Editing a nanobody against an Mrr-like domain

The surface this nanobody covers is a mostly helical patch on the Mrr-like N-terminal domain of a restriction system protein from Viridibacillus. It mixes aromatic and aliphatic side chains with charged ones, and extends to the end of the chain.

Target: MSNVNVVTPEVGLPERKIITNRLFEFLYLKERQVPIQDVYTAMANVFQLTTAQQKLTLKSGASLFENEVRNAHTELKKKEYTTSTAKRGFWSISEKGKKVYLHSRLKKFN

Starting nanobody, 113 residues: QVQLQESGGGLVQAGGSLRLSCAASGNTYGFYVMGWYRQAPGKEREFVAAIDRSRFIEYADSVKGRFTISRDNAKNTVYLQMNSLKPEDTAVYYCASLLNNYWGQGTQVTVSS

This is the structural model for those sequences.
């Protein structure tokens, strides 16, 4: 399990790689499709984001953290680790994703 | 933290069968992905089989078709049914909690010619 990062407003948000790894694990443990808004909430809790960090925005006004989570999901989807057949507004681990996650834990387990 | 208690090892003739058990206690996270590894004398520990809570399963190629992993979620126990045993299956077999990175004590399996 990756370290939970407690960041200050001046340090910013966790790195994309860390967000992607935690998102992958979260979807693996859920085993079923998850509403995207619930994923944002869960990821903010995992990283213990402050209110200030959650209010960081892009120039468009969109949440910076949620944008990073979407980018992390895009990385997983490009590798086919999440499914394209999930209901609109939901994310779900794919069968390939389940296999890849399990294999990665098996390789690191020694 | 999870605690693992293995049983079922022993001596068996080639072609025989054994069933290993691993009772897990502790938090649910530690029981989510369970596996078996083995280590023969003079060799590195190697993967044998893994099963997650939803019963998604992986096997090492060397045991596929001969070994079956299963789980009883009510008893927090995982099993390894080993059929058609060969002398090269001789090893200490370890139960593993993969998300907690934790090993059992191991149980010896010896397959004689």
């Amino acid at each position: 399990m990756s370290n939970v990062n407690v960041v200050t407003p001046e340090v910013g948000l966790p790195e994309r790689k860390i967000i992607t790894n935690r998102l992958f694990e979260f979807l693996y443990l859920k085993e079923r499709q998850v509403p995207i808004q619930d994923v944002y909430t869960a990821m903010a809790n995992v990283f213990q984001l402050t209110t200030a960090q959650q209010k960081l925005t892009l120039k468009s006004g969109a949440s910076l953290f949620e944008n990073e989570v979407r980018n992390a999901h895009t990385e997983l989807k490009k590798k086919e680790y999440t499914t394209s057949t999930a209901k609109r507004g939901f994310w779900s681990i794919s069968e390939k994703g389940k296999k890849v996650y399990l294999h990665s834990r098996l390789k690191k387990f020694n | 933290q999870v605690q693992l208690q293995e049983s079922g090892g022993g001596l068996v003739q080639a072609g025989g069968s054994l069933r290993l058990s691993c009772a897990a206690s502790g938090n649910t996270y530690g029981f989510y992905v369970m596996g078996w590894y083995r280590q023969a004398p003079g060799k590195e520990r190697e993967f044998v089989a893994a099963i997650d809570r939803s019963r998604f399963i992986e096997y090492a190629d060397s045991v596929k078709g001969r070994f079956t992993i299963s789980r009883d979620n009510a008893k927090n126990t995982v099993y390894l049914q080993m059929n058609s045993l060969k002398p090269e299956d001789t090893a200490v077999y370890y139960c593993a909690s993969l998300l907690n990175n934790y090993w059992g004590q191991g149980t010896q399996v010896t397959v004689s010619s």

Nothing here was tested in a laboratory: structures and effects on binding are all model predictions. Numbering runs sequentially along each chain, without an antibody scheme. Each round edits the binder and compares it with the baseline, the best design so far.

At the outset, the binder's CDR1 loop faces target Tyr28, Leu29 and Glu31. CDR2 lies along the target helix bearing Lys98, Lys99 and Leu102, while CDR3 and the framework meet target Arg105, Leu106 and Phe109.

Round 1 changes tyrosine 29 to phenylalanine, phenylalanine 56 to tyrosine and leucine 98 to arginine. On the target, the tyrosine hydrogen-bonds to Glu25, the phenylalanine rests on Lys98, Lys99 and Leu102, and the leucine contacts Arg105, Leu106 and Phe109. Predicted scoring places the variant below the baseline. No reliable pose emerges, so blame cannot be assigned, though an arginine near target Arg105 could be repelled.

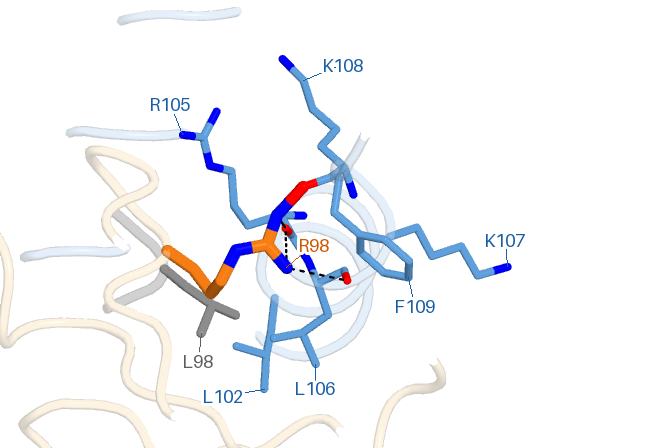
Leucine 98 to arginine, with the old side chain gray, the new one orange and target residues, including Arg105, Leu106 and Phe109, blue. The close-ups each come from a single predicted structure, whose polar contacts are dashed; the text follows the consensus of the predictions, so the two can differ.

Round 2 changes alanine 50 to tyrosine, leucine 98 to asparagine and leucine 99 to isoleucine. The alanine touches target Leu106, and both leucines hold target Arg105 through packing and backbone hydrogen bonds. The edits leave a much weaker predicted binder. Its placement is uncertain; crowding at 50 and lost hydrophobic contact at 98 are both possible causes.

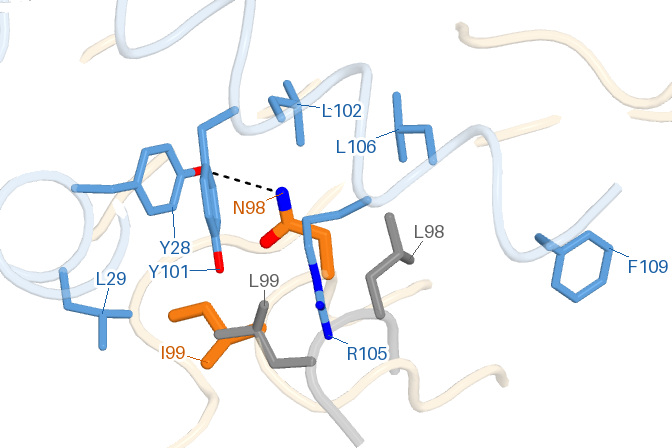
Leucine 98 to asparagine and leucine 99 to isoleucine, near target Arg105, Leu106 and Phe109.

Round 3 changes aspartate 52 to leucine, phenylalanine 56 to leucine and glutamate 58 to tryptophan. The aspartate hydrogen-bonds to target Tyr28 and the glutamate to target His103, while the phenylalanine lies along the helix. Modelled binding drops sharply. There is no dependable pose to inspect, but neither replacement for the acidic residues can accept a side-chain hydrogen bond, which may matter.

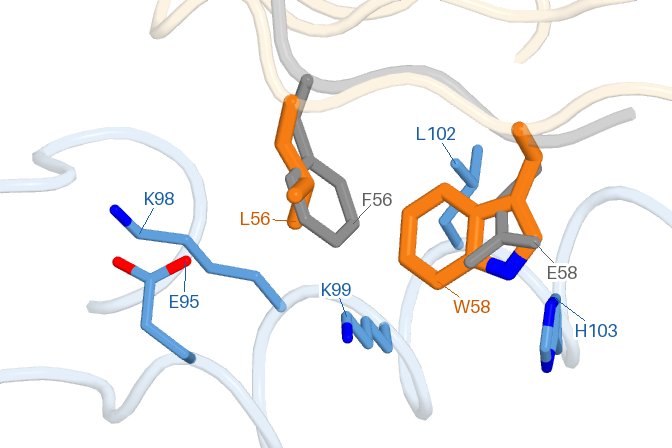
Glutamate 58 to tryptophan and phenylalanine 56 to leucine, near target Lys99, Leu102 and His103.

Round 4 changes alanine 96 to arginine, where the CDR3 alanine touches target Phe109. The variant is predicted to be roughly affinity-preserving, and the baseline stands. The arginine keeps that contact and hydrogen-bonds to the backbone of target Lys108, but binder Leu98 and Asn101 lose hold of the Phe109 ring. Gain and loss seem to cancel.

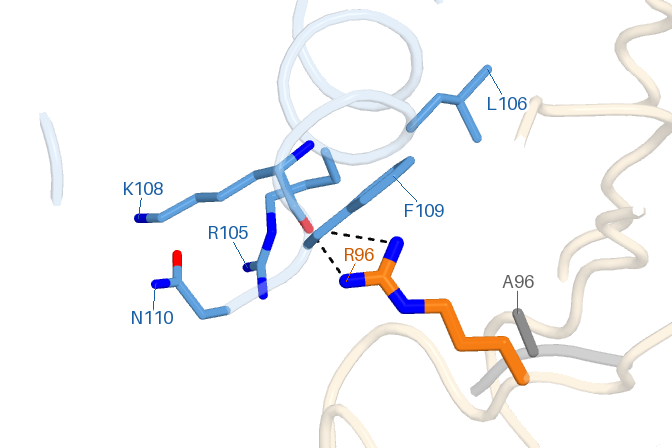
Alanine 96 to arginine, near target Lys108 and Phe109.

Round 5 changes valine 33 to isoleucine. This CDR1 valine touches only target Tyr28. Computed scoring puts the edit above the baseline, and it is carried forward. The isoleucine also reaches target Tyr101, Leu102 and Arg105, so its extra carbon probably fills space between the two target helices. Binder Arg53 now meets target Glu31, and binder Asp52 no longer sits close to that like charge.

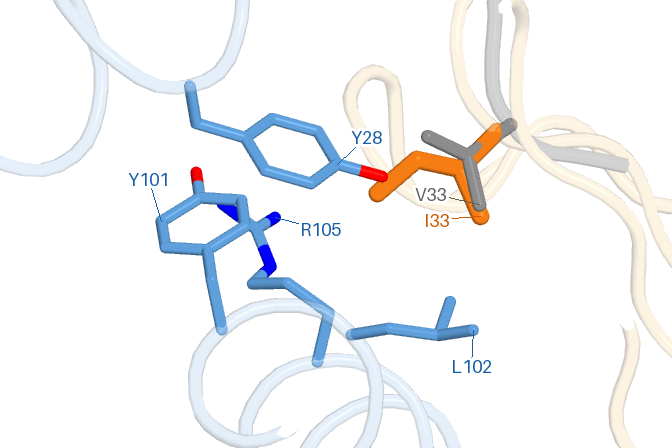
Valine 33 to isoleucine, among target Tyr28, Tyr101, Leu102 and Arg105.

Round 6 changes serine 54 to threonine, phenylalanine 56 to valine and isoleucine 57 to threonine, all in CDR2. The serine grazes target Glu31 and Lys98, the phenylalanine now rests only on target Lys99, and the isoleucine has no lasting contact. The trio leaves a stronger predicted binder and joins the baseline. Binder Val56 fits against target Lys98, Lys99 and Leu102. That Lys99 also gains a hydrogen bond with the backbone of binder Thr57 and a salt bridge with binder Glu58, which lets go of target His103. The loop appears to seat better, though this round cannot divide the credit.

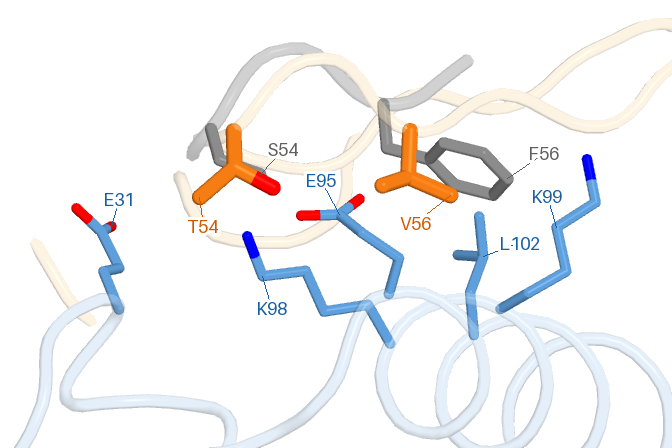
Phenylalanine 56 to valine and serine 54 to threonine, near target Glu31, Lys98, Lys99 and Leu102.

Round 7 changes tyrosine 32 to isoleucine, arginine 53 to methionine and alanine 96 to arginine. The tyrosine lies on target Leu29 and hydrogen-bonds to its backbone, the arginine forms a salt bridge with target Glu31, and the alanine touches target Phe109. Predicted binding falls steeply, with no trustworthy pose. Since the edit at 96 was about neutral alone, suspicion falls on the other two, perhaps on the lost charge pairing.

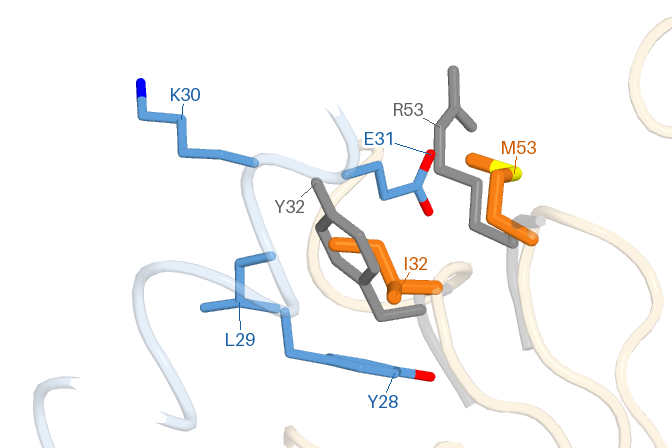
Tyrosine 32 to isoleucine and arginine 53 to methionine, near target Tyr28, Leu29 and Glu31.

Round 8 changes threonine 54 to glutamate, at a position just brushing target Glu31 and Lys98. The model marks this variant as affinity-lowering. The glutamate makes a salt bridge with target Lys98 but also presses against the like-charged Glu31, and binder Val56 loses its contact with that lysine. Between opposite charges, a neutral side chain seems the better compromise.

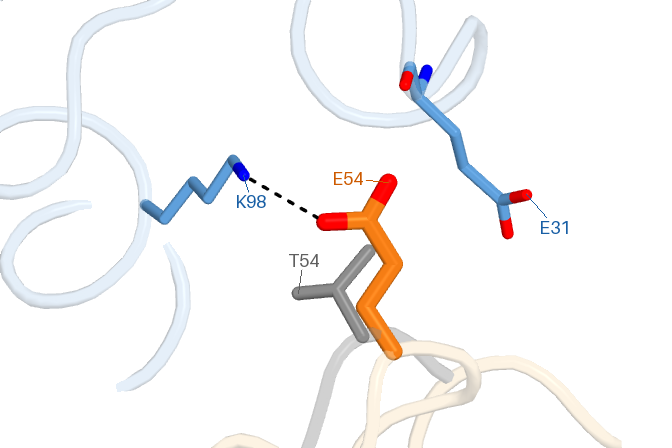
Threonine 54 to glutamate, beside target Glu31 and Lys98.

Round 9 changes valine 56 to phenylalanine, restoring the original residue where the valine meets target Lys98, Lys99 and Leu102. Predicted scoring ranks it below the baseline. The ring misses target Lys98, and binder Thr57 and Glu58 both lose their bonds to target Lys99. This isolates one edit from round 6 and suggests that the compact valine lets its neighbors approach the helix.

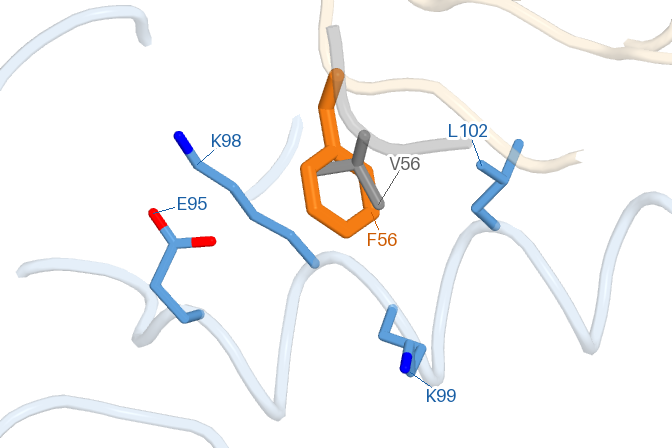
Valine 56 to phenylalanine, near target Lys98, Lys99 and Leu102.

Round 10 changes tyrosine 29 to isoleucine, tyrosine 32 to valine and alanine 50 to methionine. The first tyrosine skims target Glu25 and Leu29, the second holds target Leu29, and the alanine touches target Leu106. The result is a far weaker binder in the model. Binder Ile29 rests on target Leu29, Val32 makes only faint contact, and Met50 spans target Leu102 and Leu106, both of which binder Glu58 loses. The methionine may crowd its neighbors, but no edit is isolated.

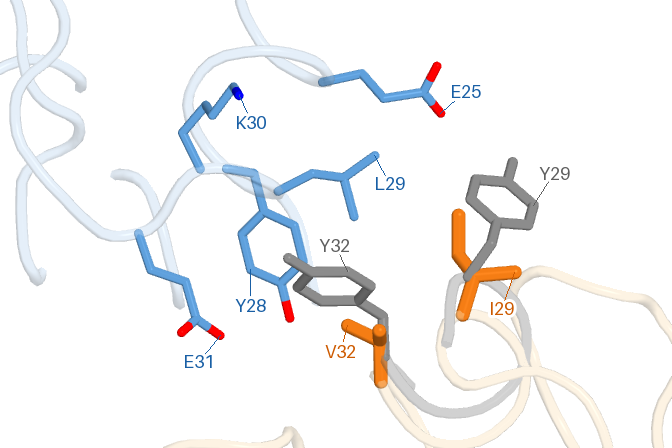
Tyrosine 32 to valine and tyrosine 29 to isoleucine, near target Glu25, Tyr28 and Leu29.

Round 11 changes serine 97 to arginine, at a CDR3 position that hardly reaches target Phe109. Computed binding drops. The arginine is just as marginal at the interface, so the contacts do not explain the loss.

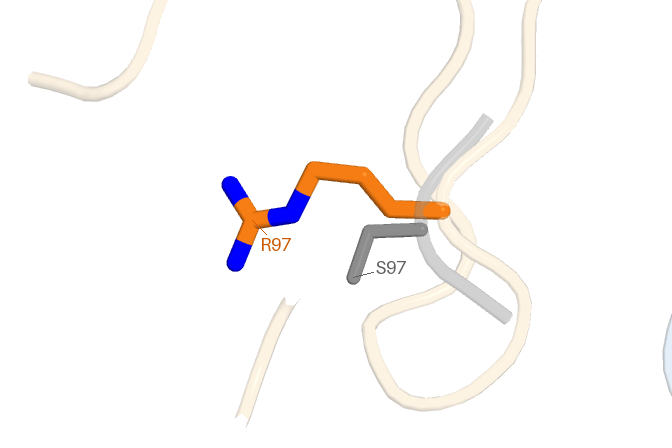
Serine 97 to arginine, with no target residue close enough to draw.

Round 12 changes threonine 54 to serine, alanine 96 to lysine and leucine 98 to glycine. The threonine is only lightly engaged, while the alanine touches target Phe109 and the leucine covers target Leu106 and Phe109. The variant is predicted to be strongly affinity-lowering. Binder Ser54 and Lys96 merely graze the target, Gly98 offers only a backbone hydrogen bond to target Arg105, and the salt bridge from binder Arg53 disappears. Uncovering the hydrophobic patch is a plausible cause.

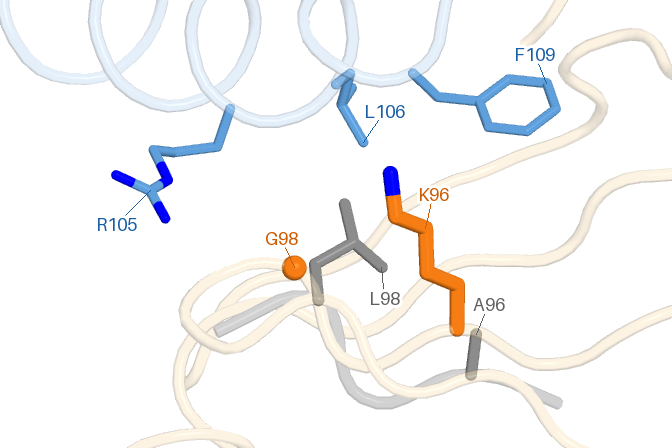
Leucine 98 to glycine and alanine 96 to lysine, near target Arg105, Leu106 and Phe109.

Round 13 changes isoleucine 33 to proline. The isoleucine currently contacts target Tyr28, Leu102 and Arg105. Modelled scoring places the edit far below the baseline. Of those partners, proline keeps only Leu102. It probably lacks the reach to fill the space, and its ring may also strain the backbone.

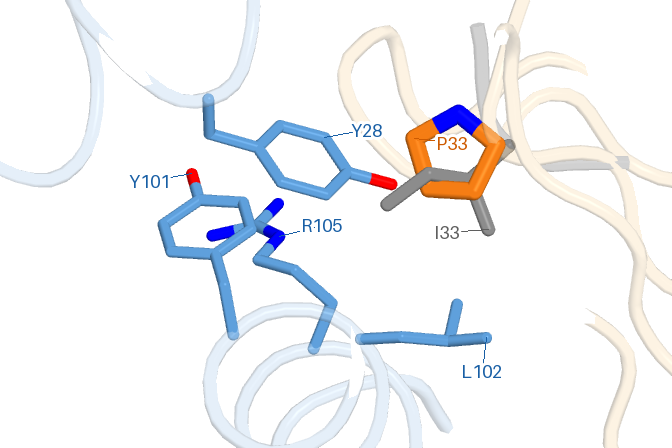
Isoleucine 33 to proline, among target Tyr28, Leu102 and Arg105.

Round 14 changes glutamate 58 to tyrosine. The glutamate pairs with target Lys99 and lies against target Leu102 and Leu106. The edit leaves a weaker predicted binder. The tyrosine contacts target His103 and Leu106, giving up the salt bridge and Leu102. Lost charge or added bulk could be responsible.

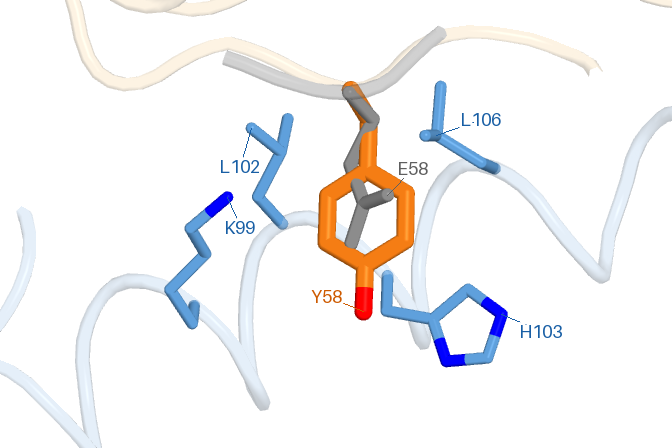
Glutamate 58 to tyrosine, near target Lys99, Leu102, His103 and Leu106.

Round 15 changes alanine 96 to tryptophan, again beside target Phe109. Binding is predicted to drop. The tryptophan covers target Leu106 as well as Phe109, but binder Ile33 loses target Arg105. A flexible arginine was tolerated here, so the rigid double ring may be shifting the binder.

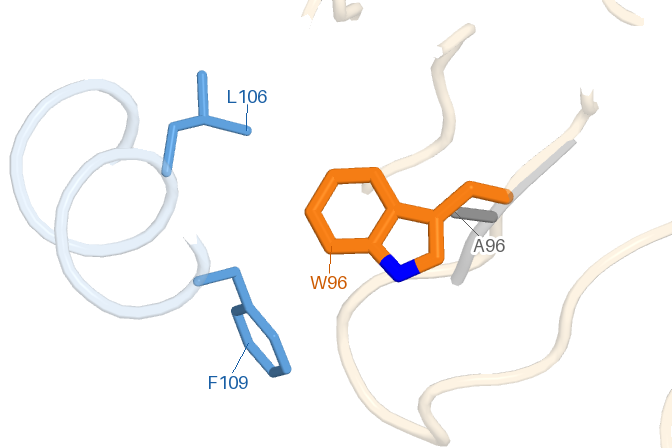
Alanine 96 to tryptophan, beside target Leu106 and Phe109.

Round 16 changes aspartate 52 to serine. The aspartate both touches and hydrogen-bonds to target Tyr28. The model rates the variant as strongly affinity-lowering. Serine scarcely reaches the tyrosine, and new contacts elsewhere do not compensate. The aspartate's length and carboxylate appear to make an important anchor, which may also bear on round 3.

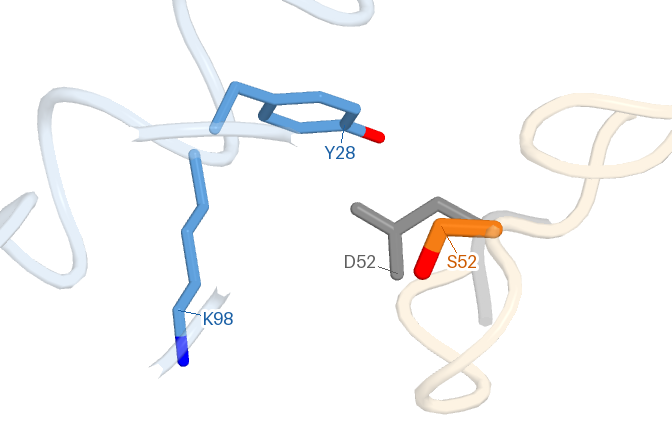
Aspartate 52 to serine, near target Tyr28 and Lys98.

Round 17 changes leucine 98 to isoleucine, where the leucine covers target Leu106 and Phe109. Predicted scoring puts the edit above the baseline, so it is kept. The isoleucine retains both contacts and adds target Arg105, while binder Glu58 regains its hydrogen bond to target His103. With size and hydrophobicity unchanged, the earlier branch in the side chain probably fits better.

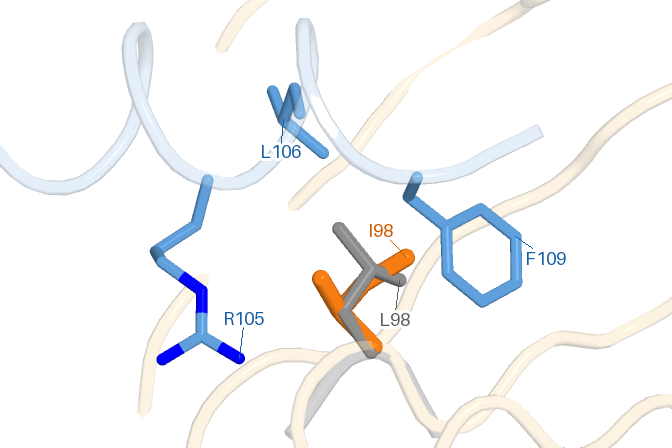
Leucine 98 to isoleucine, beside target Arg105, Leu106 and Phe109.

Round 18 changes glutamate 58 to alanine. The glutamate now hydrogen-bonds to target His103 and touches target Leu102 and Leu106. The edit leaves an about equally good predicted binder and is not adopted. Alanine contacts only the histidine. The charge thus seems dispensable in this baseline, making bulk the likelier problem in round 14.

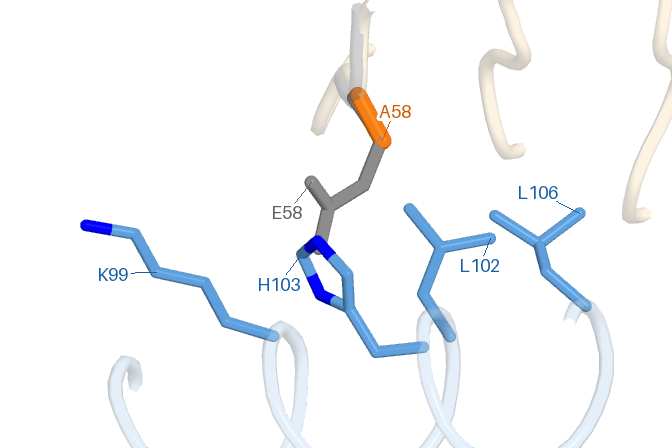
Glutamate 58 to alanine, near target Leu102, His103 and Leu106.

Round 19 changes phenylalanine 31 to leucine, tyrosine 32 to valine and methionine 34 to leucine. Only the tyrosine has steady contacts, lying on target Tyr28, Leu29 and Glu31 and hydrogen-bonding to the backbone of the first. Predicted binding rises, and all three edits are kept. The valine rests on target Tyr28 and Leu29, neither leucine engages the target, and binder Asn101 and Trp103 gain contacts with target Asn110. CDR1 may be reshaped, but the contacts give no clear explanation. The same valine appeared in the unsuccessful round 10, a reminder that a combination's outcome says little about each member.

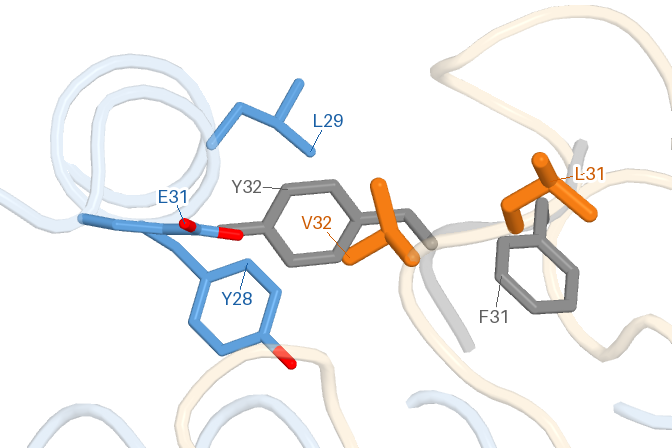
Tyrosine 32 to valine and phenylalanine 31 to leucine, near target Tyr28, Leu29 and Glu31.

This design is the overall best, with a confidently modelled interface and far stronger predicted binding than the start. It carries Leu31, Val32, Ile33, Leu34, Thr54, Val56, Thr57 and Ile98.

Final nanobody: QVQLQESGGGLVQAGGSLRLSCAASGNTYGLVILGWYRQAPGKEREFVAAIDRTRVTEYADSVKGRFTISRDNAKNTVYLQMNSLKPEDTAVYYCASILNNYWGQGTQVTVSS

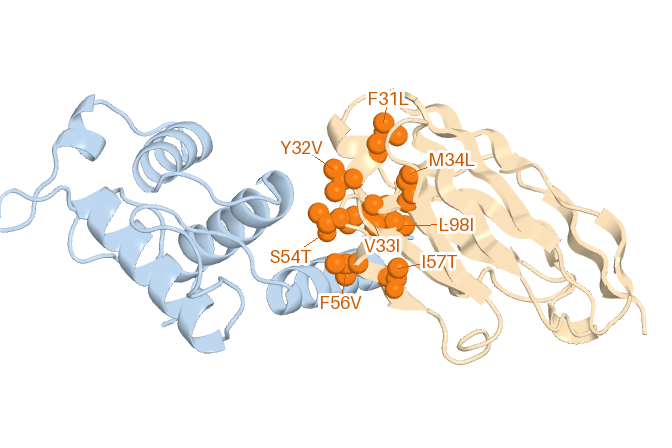
The final complex, with the target pale blue, the binder pale orange and side chains that differ from the start as orange spheres.

Against this target, the predictions favor medium-sized, branched hydrophobic side chains at key binder positions: isoleucine at 33 for target Tyr28 and Leu102, valine at 56 for target Lys98 and Lys99, and isoleucine at 98 for target Arg105, Leu106 and Phe109. Binder Tyr37, Phe47 and Trp103 supply framework aromatics around that last patch. Among polar contacts, the predictions favor keeping binder Asp52 on target Tyr28 and, less certainly, binder Arg53 paired with target Glu31.

They disfavor proline at binder position 33, serine at 52, a negative charge at 54, arginine at 97 and aromatic rings at 56, 58 and 96. Enlarging binder Ala50 also looks risky, though it was tried only in combinations. Overall, the model prefers close fit to added bulk, and a new bond seems to help only when the neighboring contacts survive.